The target is an SRPBCC family protein from Aquimarina algiphila: MISIKQTFYLDHNIKDVYEFVNDPVNEVSWVSSVKKVEQMVDDQLRLQYDFLGRKETFVMQISTEAFHLRNYKSVEGAFPMKGQQSFESIKNGKATKFDWYFEMDPGKYFGLIPLMIIKKATEKVMKKDGTNLNKLISQSMMSV

The starting binder is a nanobody, numbered sequentially: EVQLVESGGGLVQAGGSLRLSCVASGITVSEAFLAWYRQPPGNERDWVATIYEDFIMYADSVKGRFTVSRDNAKNTLYLQMNSLEPEDTATYYCWDLIDNIWGQGTLVTVSS

Predicted starting complex, target first:
Amino acid sequence: MISIKQTFYLDHNIKDVYEFVNDPVNEVSWVSSVKKVEQMVDDQLRLQYDFLGRKETFVMQISTEAFHLRNYKSVEGAFPMKGQQSFESIKNGKATKFDWYFEMDPGKYFGLIPLMIIKKATEKVMKKDGTNLNKLISQSMMSV
Amino acid sequence: EVQLVESGGGLVQAGGSLRLSCVASGITVSEAFLAWYRQPPGNERDWVATIYEDFIMYADSVKGRFTVSRDNAKNTLYLQMNSLEPEDTATYYCWDLIDNIWGQGTLVTVSS
């Protein structure tokens, strides 16, 4: 099993950050391993991942506490994975502390790639994705 | 776009040495998540080694015999292979794990 937790300080208020992250339309734009998203019934998303030379479809159950938590958990897919995204207002409401927890139990799904290498690759991708949120949220605010 | 080109393969006798090169363009080798894989004749690709920043890891079958390194000025990844065995005969590939880009491969044949 692999688990990762990363923290990002975003220059947007908590409402803007939460709504961007929780909108399924945005999943493909900021989570680089996700290539296609389809919203399903009962707060589920069907996601097509492309990561480490593997393509796989997962169905994720989403649950939220508005402006505080977004949880996701695989209910279909090649292996168990889940995450938690936490949002905390800082700098008198001008910025957001965004905590992203992720875990997966891939077993042998990635073949002979050692778990430590899978973990470090996942950390690199998550760090880039979270760092890019500032820009992507700003760009989304420029549209009608 | 990202491009990886391997070279340095050839025929070598058991116990010998070779150094493989993987020249990269479109990425910076010092920042990239790179690996060496090999495909023995009639078999699937096997992991050999991975390098990312200060992190380096080797497959058990090559530990102590193979060394991965980088030359940042030449944007090149190397695989130094010592004490070669006939079982090391394979086509060797470099792979950008994150961008999922493979080189074309370079053949290494180790004769007994």
């Amino acid at each position: 099993m692999i688990s990762i937790k990363q923290t990002f300080y975003l220059d947007h208020n908590i409402k803007d950050v939460y709504e961007f992250v929780n909108d399924p339309v945005n999943e493909v734009s900021w989570v680089s391993s996700v290539k296609k998203v389809e919203q399903m019934v009962d707060d589920q998303l069907r996601l097509q991942y492309d990561f480490l030379g593997r393509k796989e479809t997962f169905v994720m159950q989403i649950s939220t506490e508005a402006f505080h938590l977004r949880n996701y958990k695989s209910v279909e897919g090649a292996f168990p994975m889940k995450g938690q995204q936490s949002f905390e207002s800082i700098k008198n409401g001008k910025a957001t502390k965004f905590d992203w927890y992720f875990e997966m139990d891939p077993g042998k799904y990635f073949g002979l790639i050692p778990l430590m290498i899978i973990k470090k690759a996942t950390e690199k991708v998550m760090k880039k994705d979270g760092t890019n949120l500032n820009k992507l949220i700003s760009q989304s605010m420029m549209s009608v | 776009e990202v491009q990886l080109v391997e070279s340095g393969g050839g025929l070598v006798q058991a116990g010998g040495s070779l150094r493989l090169s993987c020249v990269a363009s479109g990425i910076t080798v010092s920042e990239a998540f790179l690996a060496w894989y090999r495909q023995p004749p009639g078999n699937e690709r096997d992991w050999v080694a991975t390098i990312y920043e200060d992190f380096i890891m080797y497959a058990d079958s090559v530990k102590g015999r193979f060394t991965v390194s980088r030359d940042n000025a030449k944007n090149t990844l190397y695989l130094q292979m010592n004490s070669l065995e006939p079982e090391d005969t394979a086509t060797y590939y470099c792979w950008d794990l994150i961008d999922n880009i493979w080189g074309q491969g370079t053949l290494v044949t180790v004769s007994s």

All structures and binding effects here are computed, not measured.

Q: The starting binder is our reference, and its I98 in CDR3 rests against target helix residues A121, K124 and V125. Would I to V at position 98 make the complex more or less stable?

A: Less stable, by prediction. No reliable pose emerges. Valine, one carbon shorter, may fill this spot less well.

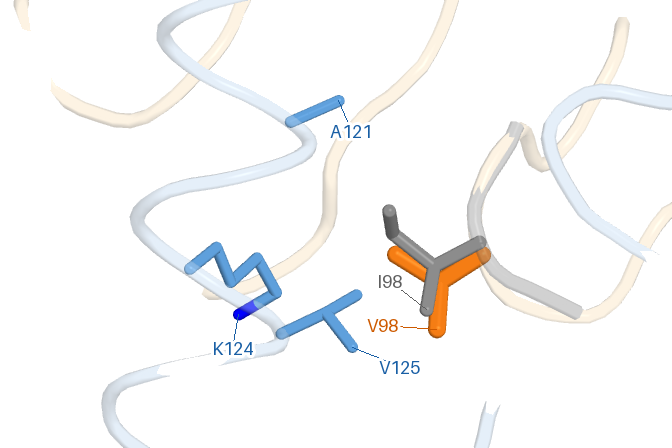
I to V at position 98 overlaid on the reference pose near target A121, K124 and V125, with the old side chain gray, the new orange and target residues blue. Only one of the repeated predictions is pictured each time, with dashes for its possible hydrogen bonds; the discussion ignores those that don't recur across predictions.

Q: Binder F33 (CDR1) touches target I117, K120 and A121; in CDR2, Y52 touches K124, and F55 touches M116, I117 and K120. True or false: F to V at position 33, Y to K at 52 and F to Y at 55 would favor binding.

A: False; predicted binding is far worse, with no dependable pose. Losing two rings and adding positive charge near target lysines could both contribute.

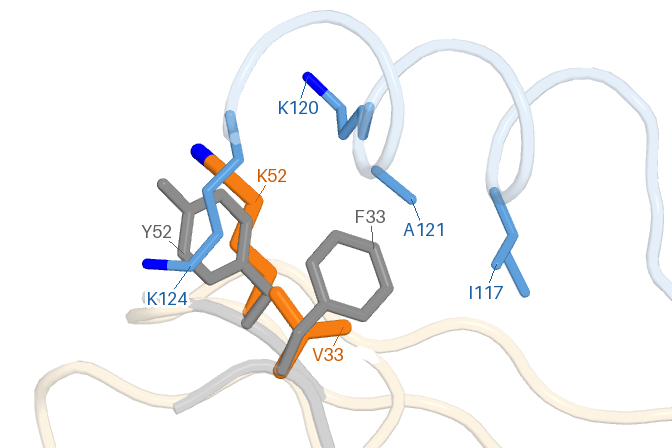
F to V at position 33 and Y to K at 52, overlaid on the reference pose near target I117, K120 and K124.

Q: Binder T50 (CDR2) and F55 contact target I117, while L97 (CDR3) contacts target L52. Does T to S at position 50, with F to Y at 55 and L to W at 97, gain or lose affinity?

A: It loses much predicted affinity and cannot be placed with confidence. Tryptophan may crowd the interface, but the three effects are inseparable.

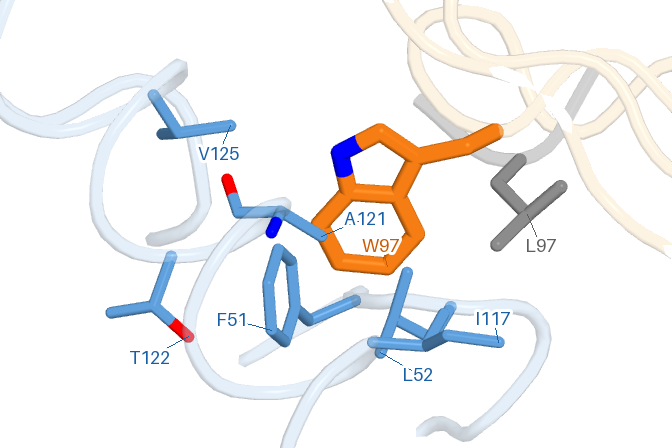
L to W at position 97, overlaid on the reference pose near target L52, I117 and A121.

Q: Binder F33 and Y52 lie against the target helix, and N100 (CDR3) grazes target D50 and G53. My budget covers only improvements. Does F to V at position 33, with Y to D at 52 and N to Y at 100, qualify?

A: It doesn't; modelled binding drops sharply and the pose is uncertain. Stripping the same two rings may matter, whichever charge replaces Y52.

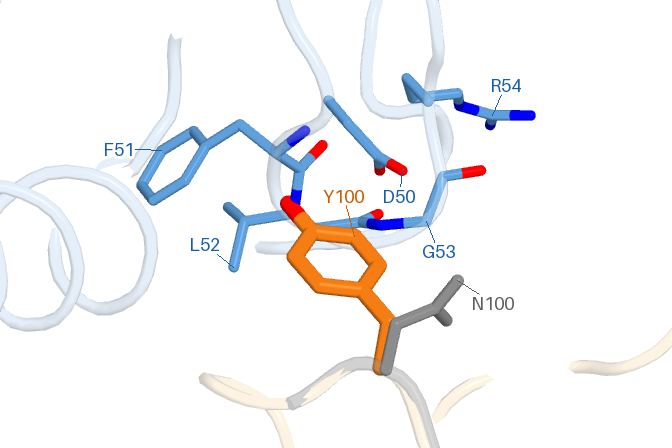
N to Y at position 100, overlaid on the reference pose near target D50, G53 and R54.

Q: Binder F33 and I98 meet the target helix, and W95 (CDR3) meets target L52 and I113. Will F to L at position 33, W to M at 95 and I to V at 98 engage the target more strongly?

A: Yes, far more strongly in the prediction, and this mutant becomes the reference. L33 touches target K120, A121 and K124, V98 touches K124 and V125, and M95 only brushes G53.

Binder W47 gains target I113, and Y52 gains K120 and a hydrogen bond to K124. Binder E31 loses its backbone hydrogen bond to K124, and F55 loses K120. Smaller hydrophobic side chains may let the surfaces settle together. V98 hurt on its own, so context evidently matters.

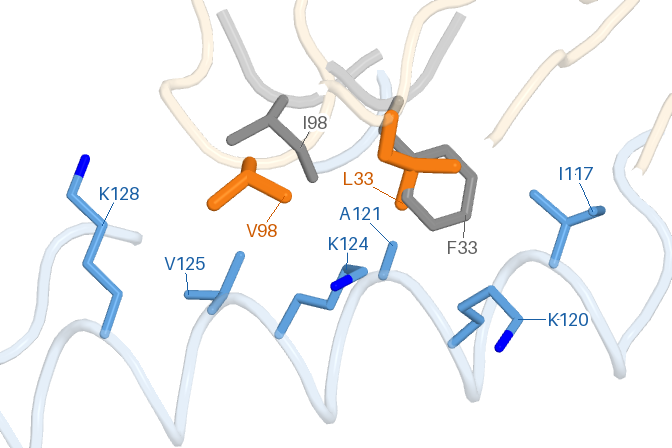
F to L at position 33 and I to V at 98, near target K120, A121, K124 and V125.

Q: Binder T28 (CDR1) has no lasting contact, L33 touches target K120, A121 and K124, and M57 (CDR2) covers P114, M116 and I117. Would T to A at position 28, L to F at 33 and M to G at 57 make the complex more or less stable?

A: Less stable, as computed. F33 keeps leucine's contacts and adds target I117, but neither A28 nor G57 holds the target. Losing methionine's hydrophobic cover is a plausible cause.

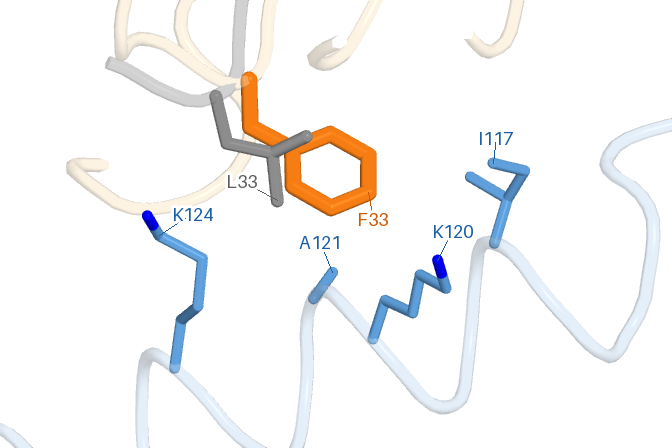
L to F at position 33, near target I117, K120, A121 and K124.

Q: Binder T50 touches target I117, F55 touches M116 and I117, and V98 touches K124 and V125. True or false: T to V at position 50, F to Y at 55 and V to A at 98 would favor binding.

A: False; they strongly disfavor predicted binding. V50 loses target I117, Y55 trades M116 for P114, and A98 keeps only K124. Binder L33 also lets go of K120 and K124, and W47 of P114, suggesting a looser fit overall.

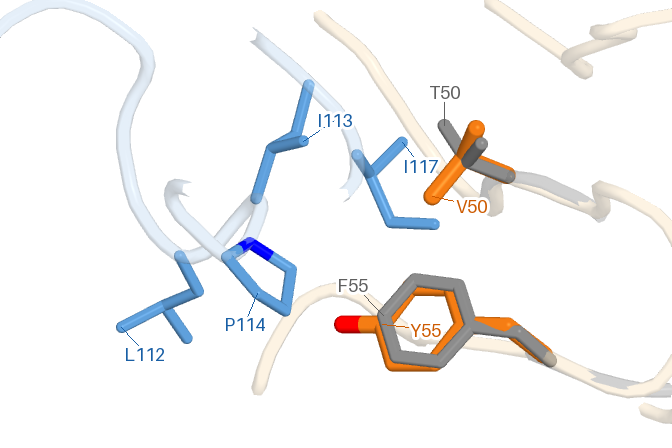
F to Y at position 55 and T to V at 50, with the old binder overlaid on the new pose, near target P114 and I117.

Q: Binder V98 touches target K124 and V125, D99 forms a salt bridge with K128, and N100 hydrogen-bonds to the D50 backbone. Does V to I at position 98, with D to L at 99 and N to Q at 100, gain or lose affinity?

A: It loses heavily in the model, and the pose changes. I98 moves to target L52, L99 has no stable partner, and Q100 skims R54. The lost polar links may have anchored CDR3.

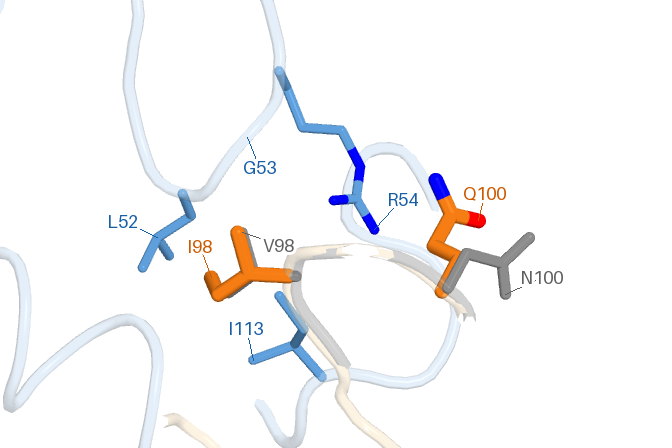
V to I at position 98 and N to Q at 100, with the old binder overlaid on the new pose, near target L52 and R54.

Q: Binder T28 makes no consistent target contact. If I can afford only improvements, does T to N at position 28 qualify?

A: It qualifies; predicted binding goes up, making this the reference. N28 also stays clear of the target, though binder M95 now reaches target L52. The contacts don't reveal why.

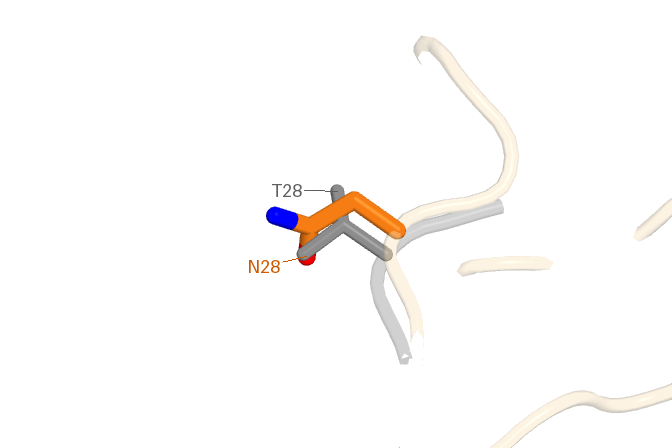
T to N at position 28, with no target residue close enough to draw.

Q: Binder M57 covers target P114, M116 and I117, V98 touches K124 and V125, and N100 hydrogen-bonds to D50 and the L52 backbone. Will M to Y at position 57, V to M at 98 and N to T at 100 strengthen engagement?

A: No, it is predicted to be far weaker, without a trustworthy pose. Three contact points change together, so none can be singled out.

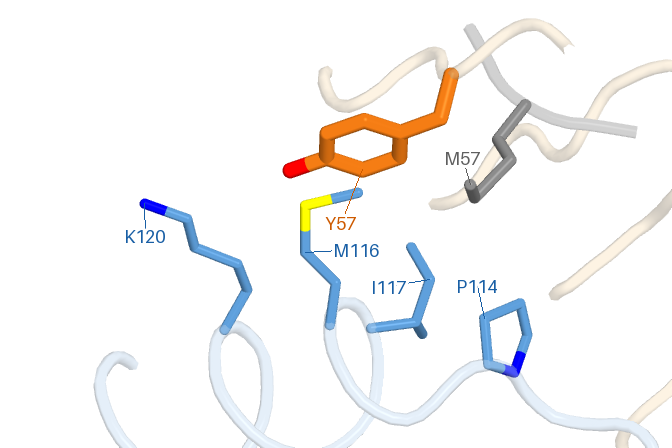
M to Y at position 57, near target P114, M116 and I117.

Q: Binder N100 hydrogen-bonds to target D50 and the backbones of D50 and L52. Would N to S at position 100 make the complex more or less stable?

A: More stable, by prediction, and this becomes the reference. S100 hydrogen-bonds to target D50 and the G53 backbone, while binder L97 gains I113. A compact hydroxyl seems to suit this turn.

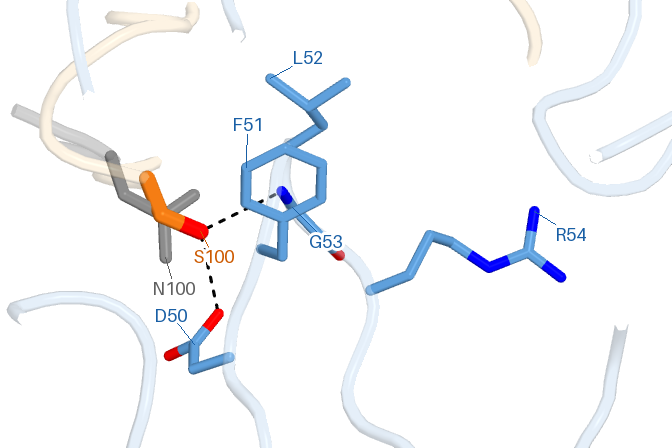
N to S at position 100, near target D50, L52 and G53.

Q: Binder L97 nestles against target L52 and I113. True or false: L to Q at position 97 would favor binding.

A: False; computed binding is far worse, and no convincing pose remains. A polar amide probably suits these greasy neighbors poorly.

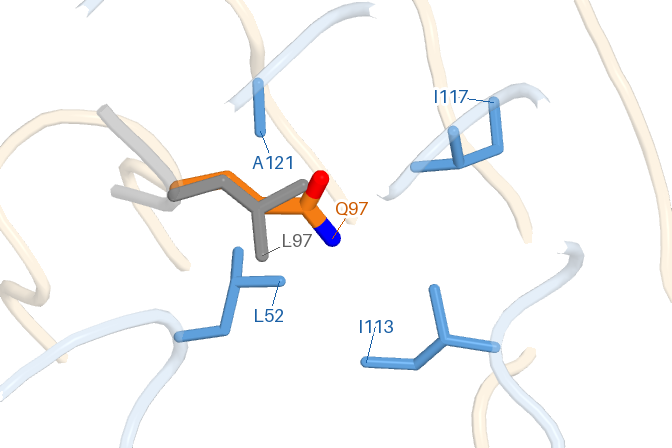
L to Q at position 97, near target L52 and I113.

Q: Binder L33 lies along target K120, A121 and K124. Does L to W at position 33 gain or lose affinity?

A: It loses a great deal of predicted affinity, and its placement is uncertain. Tryptophan is probably too bulky against the helix.

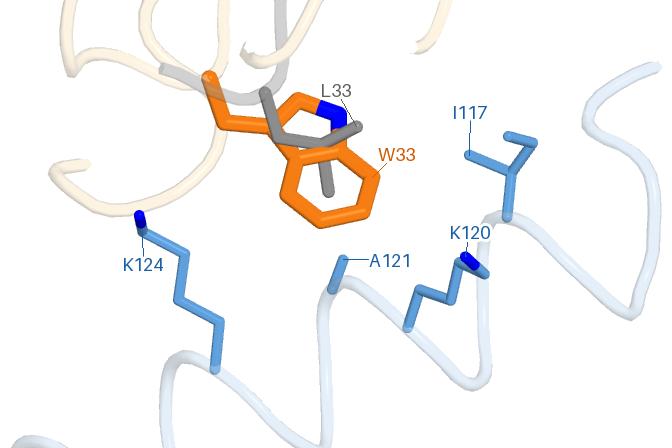
L to W at position 33, near target K120, A121 and K124.

Q: Binder M95 touches target L52. With funds only for improvements, does M to W at position 95 qualify?

A: It doesn't; modelled binding falls steeply, leaving no clear pose. This isolated reversal suggests that slimmer, flexible methionine contributed to the earlier triple mutant's gain.

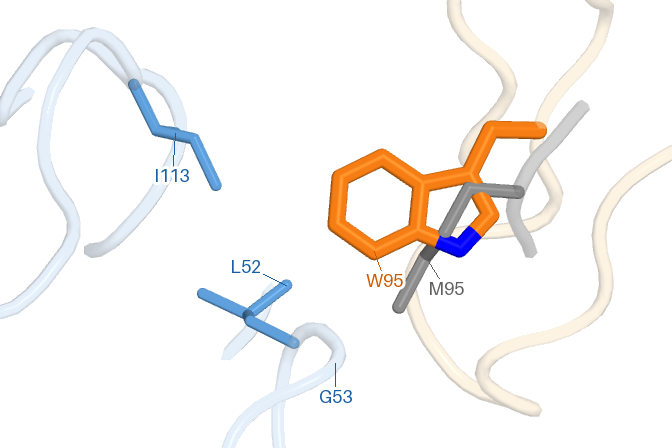
M to W at position 95, near target L52, G53 and I113.

Q: Binder S100 hydrogen-bonds to target D50 and the G53 backbone. Will S to D at position 100 engage the target more strongly?

A: No, far less strongly by prediction, with the pose in doubt. The new negative charge likely repels target D50.

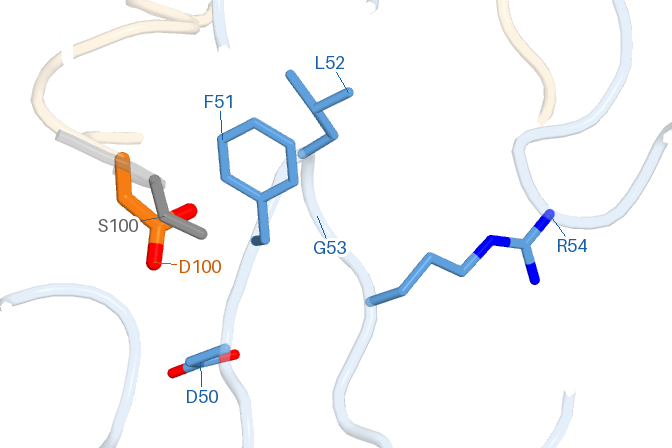
S to D at position 100, near target D50 and G53.

Q: Binder S100 also presses against target D50. Would S to G at position 100 make the complex more or less stable?

A: Much less stable, as modelled. G100 makes no lasting contact and binder L97 loses target I113, though Y37 gains a hydrogen bond to the target L52 backbone. Serine's benefit probably needs its hydroxyl as well as its small size.

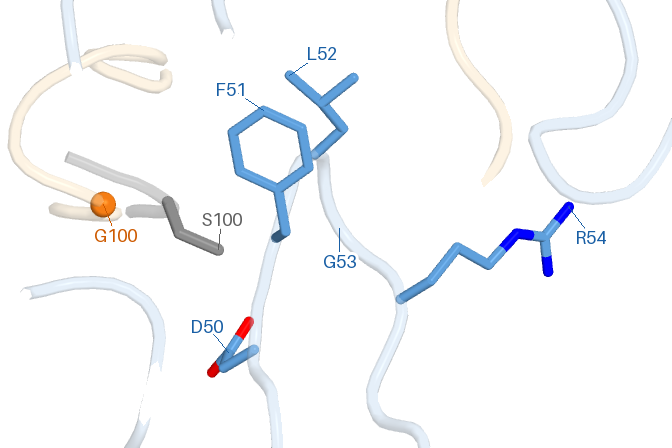
S to G at position 100, near target D50 and G53.

The best design carries N28, L33, M95, V98 and S100, and is predicted to bind far better than the start, with a confident interface: EVQLVESGGGLVQAGGSLRLSCVASGINVSEALLAWYRQPPGNERDWVATIYEDFIMYADSVKGRFTVSRDNAKNTLYLQMNSLEPEDTATYYCMDLVDSIWGQGTLVTVSS

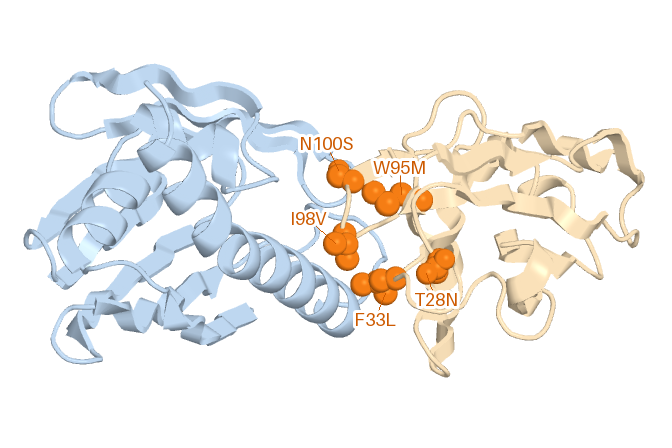
The final complex, target pale blue and binder pale orange, with side chains that differ from the start as orange spheres.

For this target, the predictions favor a hydrophobic center with polar edges. Binder L33 and V98 fit the helix between target K120 and V125, while M95 and L97 meet target L52, with L97 also reaching I113. Binder W47, T50, F55 and M57 cover the largely nonpolar stretch from target L112 to I117.

At the edges, the predictions favor a small hydrogen-bonding side chain at binder position 100, facing target D50 and G53. The best model also pairs binder D99 with target K128 and E44 with R54, and hydrogen-bonds binder D46 and W102 to the target backbone, though none of these is tested alone. Asparagine at 28 helps without direct contact. The predictions argue against tryptophan at 33 or 95, polar glutamine at 97, and aspartate or glycine at 100.